The target is a chromate resistance protein from an Acidobacteriota bacterium.

Target sequence: MKKQYLNRSWVTRPRPGIDRVSSAWLIRRFIDPNAKFVFSDDPKRHPDAIPFDMFQAGGFGHRGEDCTFENLRKEFAIRDPKVATLAEIIHDADLADEKFGQGEGLGLDRVLIGWAQQGISDEELLRRGMELIDGLYHSSM

Starting minibinder: SILDLGLSDSVELLGWARRNPAELLRSINEVTDPGARARIEELFRQWRAVEAEAERLPGRATPAEAVRLDYQARQLVNRIFHALAEAEREAAQ

Predicted starting complex, target first:
């Protein structure tokens, strides 16, 4: 675990969907246990935060055929087999290319979209979403 | 750059793309790496095909089919934006 990524703020776009919610879960559980999450459409407003899944340069994002969750998993060499299973689920939900044939993530992503449309705050959306991801993680062998 | 418009979620991305398909295509055409440009053009074609299929649905089409096509459209546009962002990062290196 690299010290430069500990006790940091991490910034992503408002109204997080499944890739950003799962990425935040991965960050807090395996990378930065004290991570603080900030929501902004402009990373320059938070120069000390690490961007993730943003369109501007810097931080962690989609790479090639990988979503942000997959990129983070690879960059931090997270070898937990349950995380590997999650990566397939998140990939199929976020990229909709049916690469792995895993359908669970679509339903979860639709719930996140619906909550955002109800006006649930980004902080509460993330809190609820991370609980869903944690449950999904523990359902795997 | 369309990457600086402050669009945040996939619903916003799709909405903007639907209102601005020519500007989206122009951004794709400005990608300098030919391989990246071709890949993003294919995503754009797939998105337009999904939109065309959605327009052909009869008014009594199943809700599940309509929902699936809308979801695919959102995710294809999401992929286009991320691919444009990646292409911009690669060009800056």

All structures and outcomes here are computed, not measured.

Trial 1 makes the swap D9Q in a binder loop, where D9 forms a salt bridge with target R15. With D9Q in place, the binder is predicted to bind worse. Glutamine still lies against that arginine but cannot pair with its charge, the likely cause. The starting design remains the incumbent, the best so far.

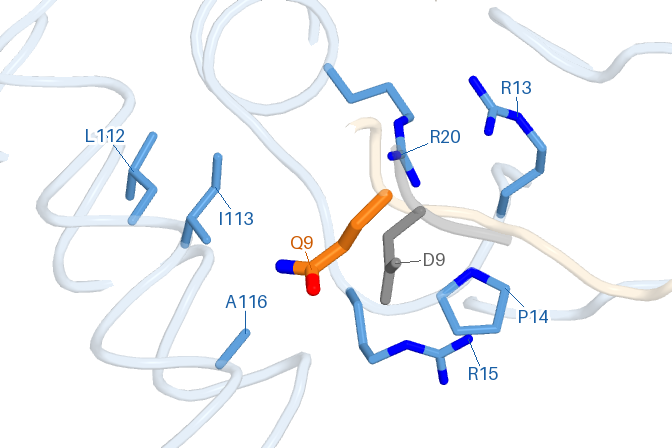
D9Q near target R13, P14 and R15, with the old side chain gray, the new one orange and target residues blue. Only one of the repeated predictions is pictured each time, with dashes for its possible hydrogen bonds; a bond that most other predictions lack is treated as absent in the text.

Trial 2 combines V11A and E86S. In the binder's first helix, V11 grazes target I113 and Q117; in its fourth, E86 rests against target R63 and hydrogen-bonds to the target's G64 backbone. The pair is expected to weaken binding. Serine keeps the bond but loses the arginine contact, and alanine makes no lasting contact, so either shortening could be responsible.

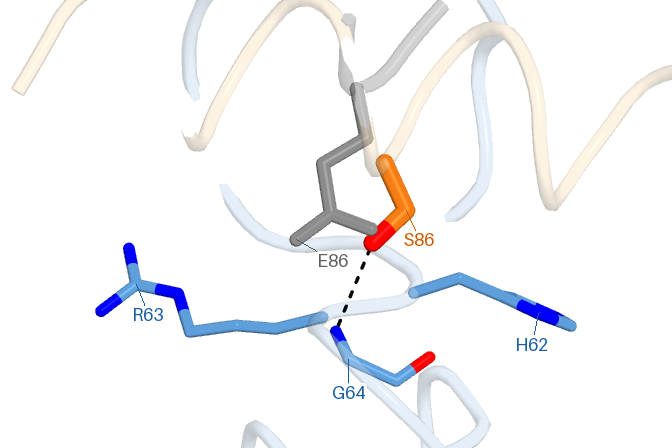
E86S beside target H62, R63 and G64.

Trial 3 pairs L7E with E12L. Loop residue L7 brushes target R13 and F55, while E12, in the first helix, forms another salt bridge with target R15. Per the model, these swaps probably impair recognition severely. The binder shifts, and the new glutamate reaches target R13, D41, M54, F55 and Q56, but leucine leaves R15. The added contacts apparently cannot offset the lost bridge and altered pose.

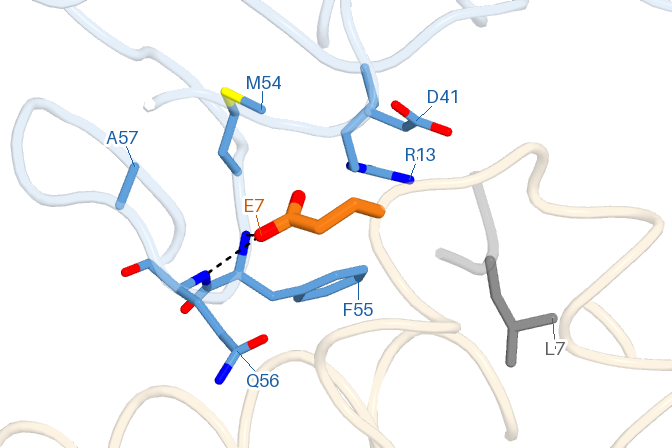
L7E near target R13, D41, M54, F55 and Q56, with the old binder laid onto the new pose.

Trial 4 makes R89E, late in the fourth helix, where arginine touches target A57 and bonds to the target's H62 backbone. With this swap, the binder is predicted to bind better. Glutamate keeps the alanine contact, bonds to the target's G58 backbone and forms a salt bridge with target R63. Replacing a like charge with an opposite one probably explains the gain. This design becomes the incumbent.

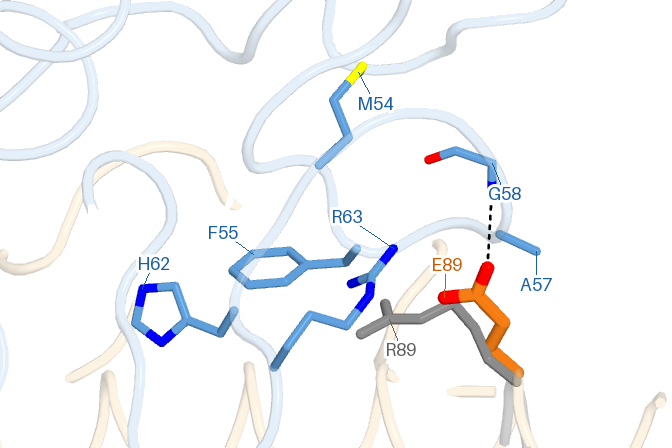
R89E among target A57, G58, H62 and R63.

Trial 5 combines E65Q and Q72K, at binder positions in the fourth helix that have no steady hold on the target. Together they are expected to improve binding. Binder Q65 still makes no lasting contact, while K72 donates a hydrogen bond to the target's A96 backbone. That bond may help, as may the more positive charge near an acidic target patch, but neither swap is tested alone. Both carry forward.

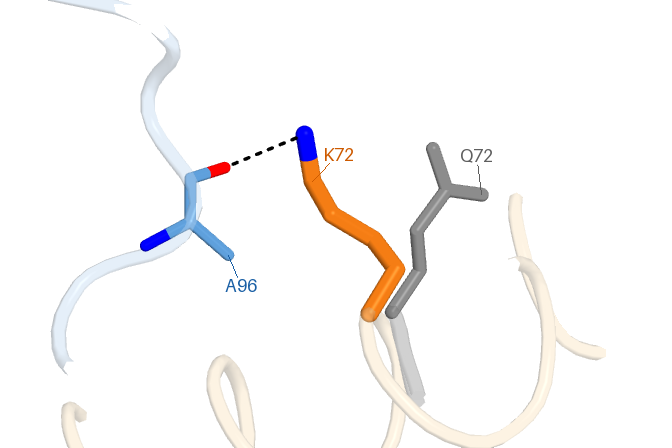
Q72K beside target A96.

Trial 6 pairs D9Y with Y71R. D9 bridges to target R15; Y71, in the fourth helix, lies against target A93, A96 and L106 and bonds to the backbone of target D92 and A93. Per the model, recognition probably suffers greatly. The new tyrosine reaches target I113 and A116, but both salt bridges to R15 disappear, and the new arginine retains only the L106 contact. Losses at both sites plausibly add up.

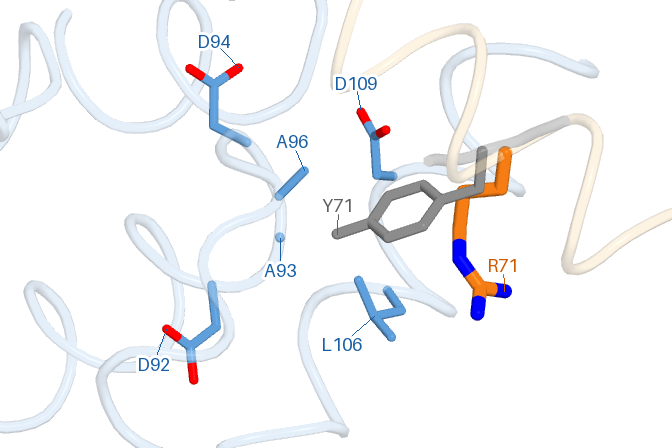
Y71R near target D92, A93, A96 and L106.

Trial 7 makes L13A and R74Y. L13, in the first helix, sits against target F55, and R74, in the fourth, pairs with target D109. With both swaps, predicted binding is weaker. Alanine scarcely reaches the phenylalanine, and tyrosine trades the salt bridge for contact with target I113. Either change could account for the decline.

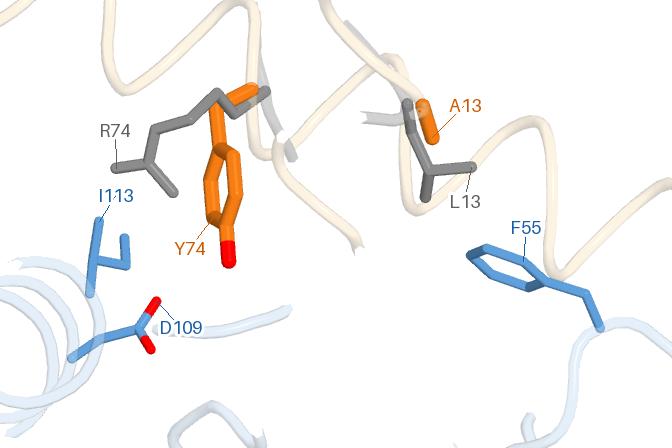
R74Y and L13A with target F55, D109 and I113.

Trial 8 combines S8L and F81I. Loop residue S8 touches target P14 and bonds through its backbone to target R13 and R20; F81, in the fourth helix, meets target F55. The pair is expected to weaken binding sharply. Isoleucine still meets F55, but leucine loses the backbone bonds and only skims target R15. Its bulk may displace the loop, though F81I could also contribute.

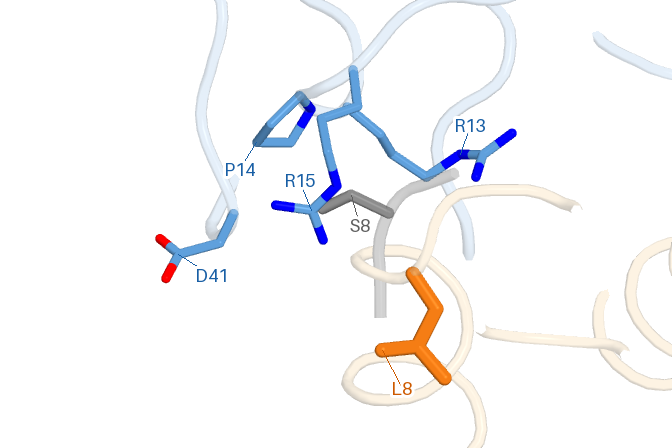
S8L near target R13, P14, R15 and D41.

Trial 9 makes E86I, replacing the glutamate that contacts target R63 and G64. Per the model, this probably impairs recognition. Isoleucine lies against target H62 and R63 but cannot make the side-chain hydrogen bond to G64. Together with the serine variant, this suggests the position needs both reach and a polar tip.

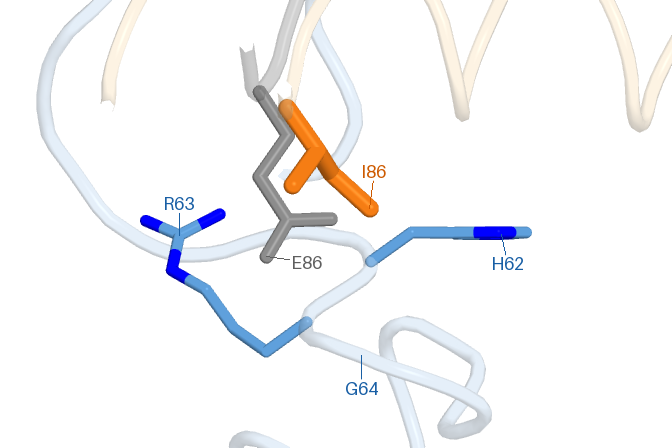
E86I beside target H62, R63 and G64.

Trial 10 pairs D9H with R79L. D9 bridges to target R15, while R79, in the fourth helix, bridges to target E65 and both touches target L95 and bonds to its backbone. With these swaps, the binder is predicted to bind worse. Histidine touches target R15 and I113 without a salt bridge, and leucine makes only glancing contacts. Losing a charge pair at each site is a likely explanation.

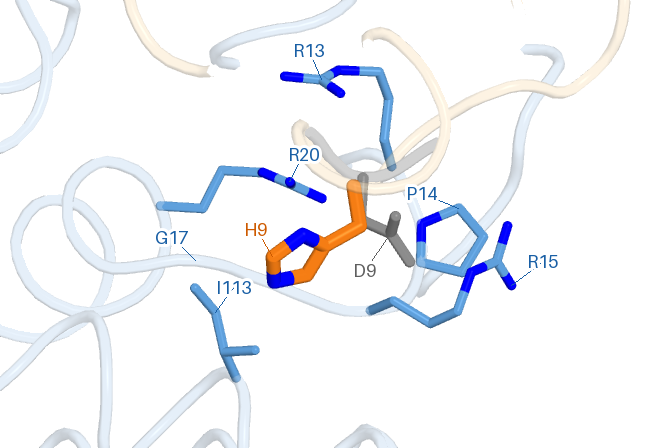
D9H near target R13, R15, R20 and I113.

Trial 11 combines D9L and E89A, replacing the acids paired with target R15 and R63, respectively. The swaps are expected to weaken binding. Leucine still touches R15 and alanine still touches target A57, but both salt bridges vanish, along with the bond to target G58. Nonpolar contact seems a poor substitute here.

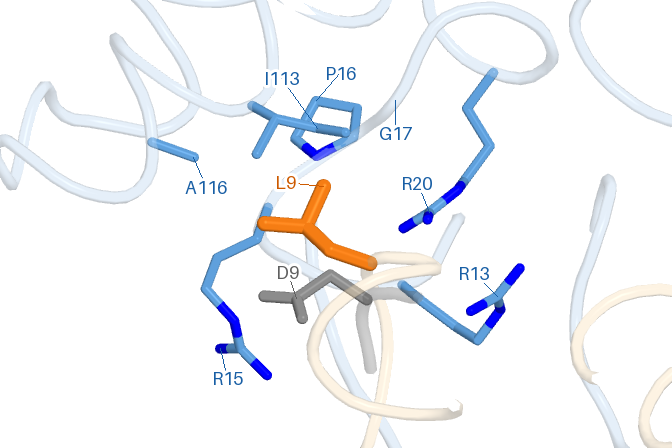
D9L near target R13, R15 and I113.

Trial 12 makes E12D and E86Y. E12 pairs with target R15, and E86 contacts target R63 and G64. Per the model, recognition is probably much poorer. Aspartate keeps the charge but loses the bridge, perhaps because it is one carbon shorter. Tyrosine rests against R63 without bonding to G64, so the blame cannot be assigned to one swap.

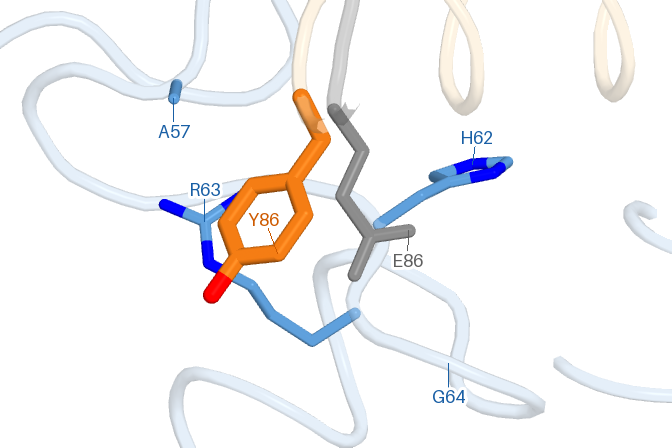
E86Y near target H62, R63 and G64.

Trial 13 pairs L3P with Y71F. Loop residue L3 touches target F55 and bonds through its backbone to target Q56; Y71 covers the target's A93, A96 and L106 patch and bonds to the backbone there. With both swaps, predicted binding is about the same. Proline loses steady contact, while phenylalanine covers the patch and target D109 without hydrogen bonds. Unless the effects cancel, the ring matters more than its hydroxyl. The incumbent stays.

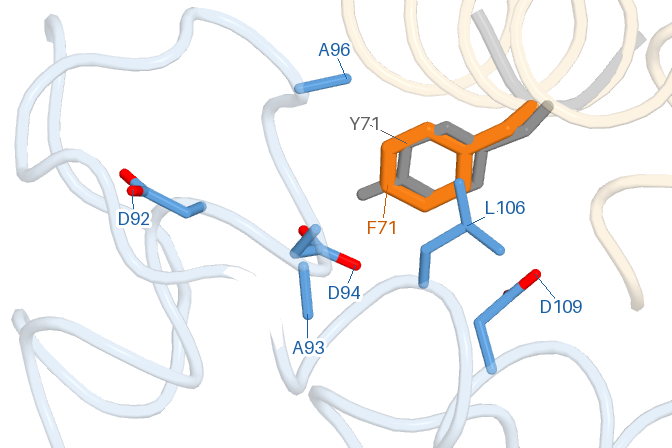
Y71F among target A93, A96, L106 and D109.

Trial 14 makes Q75F in the fourth helix, where glutamine bonds to the target's A93 backbone and touches target D94 and A96. The swap is expected to weaken binding. Phenylalanine contacts target A96 and L106 but cannot make that bond, and binder Y71 loses its own A93 bond and A96 contact. The added ring may crowd its neighbor.

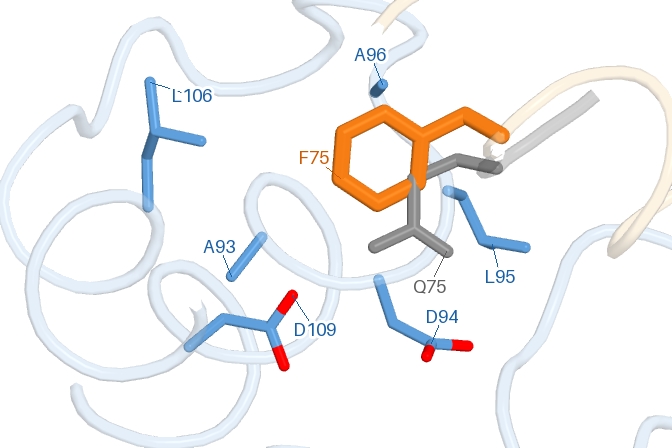
Q75F near target A93, D94, A96 and L106.

Trial 15 makes S8G, at the serine that touches target P14 and bonds to target R13 and R20. Per the model, recognition probably stays intact. Glycine gives up the proline contact but keeps both backbone bonds, suggesting that the main chain does the work. The incumbent is retained.

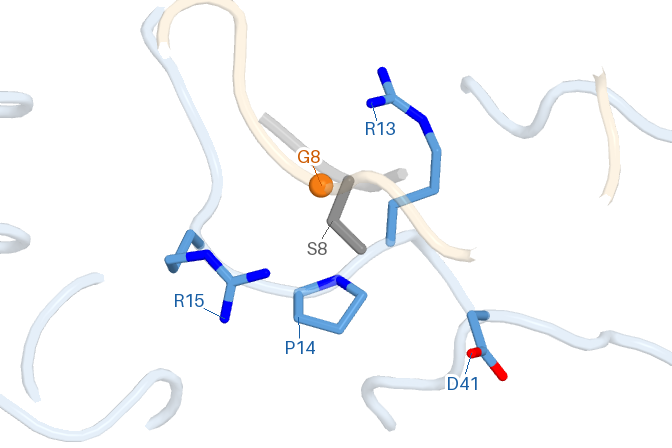
S8G near target R13, P14 and R15.

Trial 16 combines L3V and S8A. L3 contacts target F55 and Q56, and S8 contacts target R13, P14 and R20. With these swaps, the binder is predicted to bind about as well. Valine loses F55 but keeps the Q56 bond, and alanine preserves all the serine's contacts, again consistent with a loop held by its backbone. Neither swap is kept.

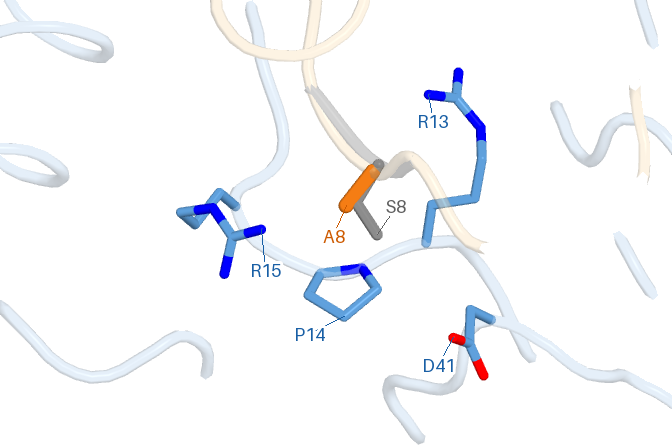
S8A near target R13, P14 and R15.

Trial 17 makes V11I, where valine only grazes target I113. The swap is expected to leave binding essentially as is. Isoleucine reaches target Q117, while binder R74 loses its bridge to target D109. These changes may offset each other, or both may be minor. The incumbent is unchanged.

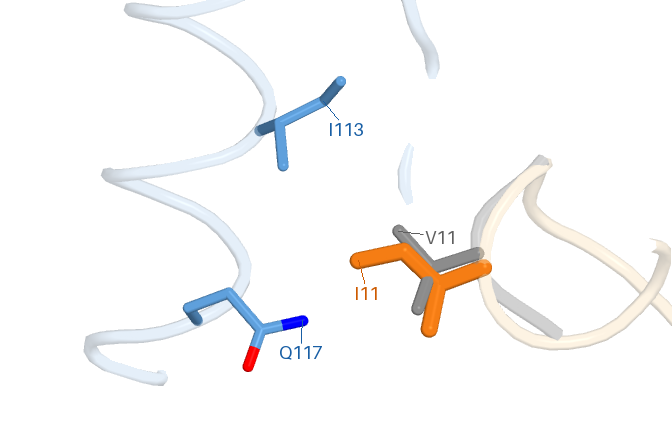
V11I beside target I113 and Q117.

Trial 18 pairs R68P with Y71W. R68, early in the fourth helix, brushes target L106, and Y71 occupies the adjoining A93 and A96 patch of the target. Per the model, the pair probably enhances recognition. Proline settles against L106, while tryptophan bonds to the A93 backbone and spreads over target A93, A96, G105, L106 and D109. Fuller coverage of this largely nonpolar surface is the likely benefit, though the swaps cannot be credited separately. Both enter the incumbent.

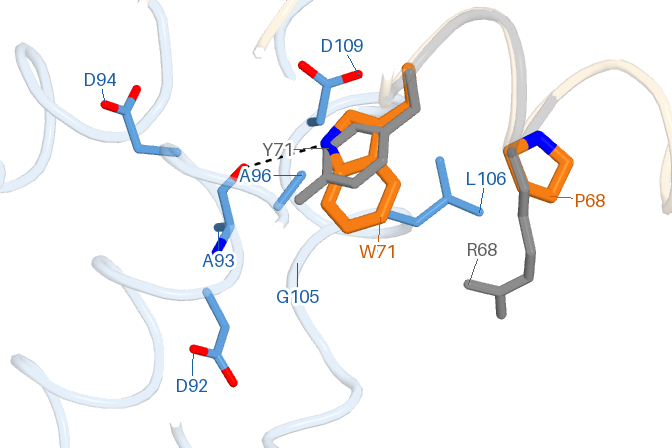
Y71W and R68P near target A93, A96, G105, L106 and D109.

Trial 19 combines D9Q and W71V. D9 bridges to target R15, and W71 spans the target surface from A93 to D109. With both swaps, predicted binding is far weaker. Glutamine touches target R15 and I113 without a bridge, and valine hardly reaches target L106. D9Q alone cost less in the starting design, so losing the large ring probably adds to the damage.

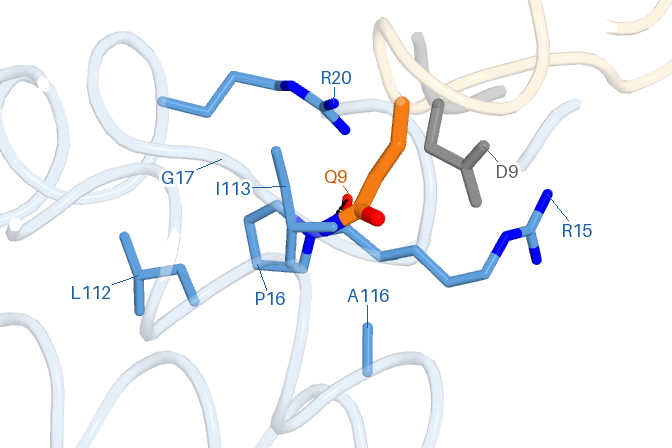
D9Q near target R15, R20 and I113.

The best design overall comes from trial 18. It carries E65Q, R68P, Y71W, Q72K and R89E and is predicted to bind far better than the start, with a confidently modelled interface, although the bond from binder K72 does not persist.

Final sequence: SILDLGLSDSVELLGWARRNPAELLRSINEVTDPGARARIEELFRQWRAVEAEAERLPGRATPAQAVPLDWKARQLVNRIFHALAEAEEEAAQ

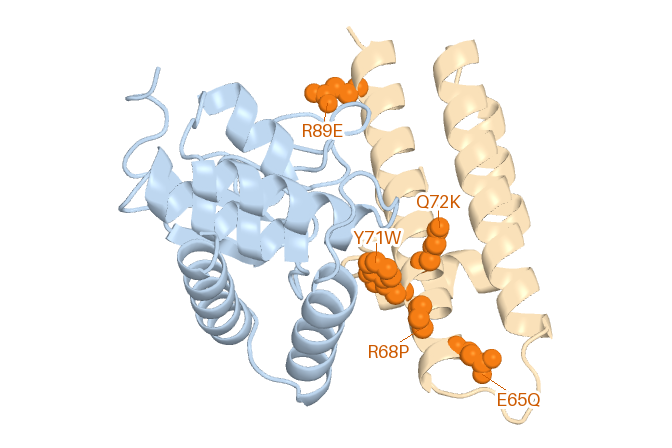
The final complex, with the target pale blue, the binder pale orange and side chains that differ from the start as orange spheres.

For this target, the predictions favor acids facing its arginines: binder D9 and E12 at target R15, and binder E86 and E89 around target R63 and G64. They favor a large aromatic at binder position 71 over target A93, A96 and L106, with tryptophan alongside P68 faring best, and a polar Q75 next to it. Binder L13, F81, H82 and A85 gather around target F55, while binder R74 and R79 pair with target D109 and E65; none of these is tested alone, but the modelled contacts support keeping them.

Binder position 8 appears to need a small residue that preserves its backbone bonds, whereas positions 3 and 11 seem more tolerant. The predictions argue against neutralizing or shortening the interface acids, adding bulk at position 8, removing the ring at 71, or trading the hydrogen bonds at 75 and 86 for nonpolar contact.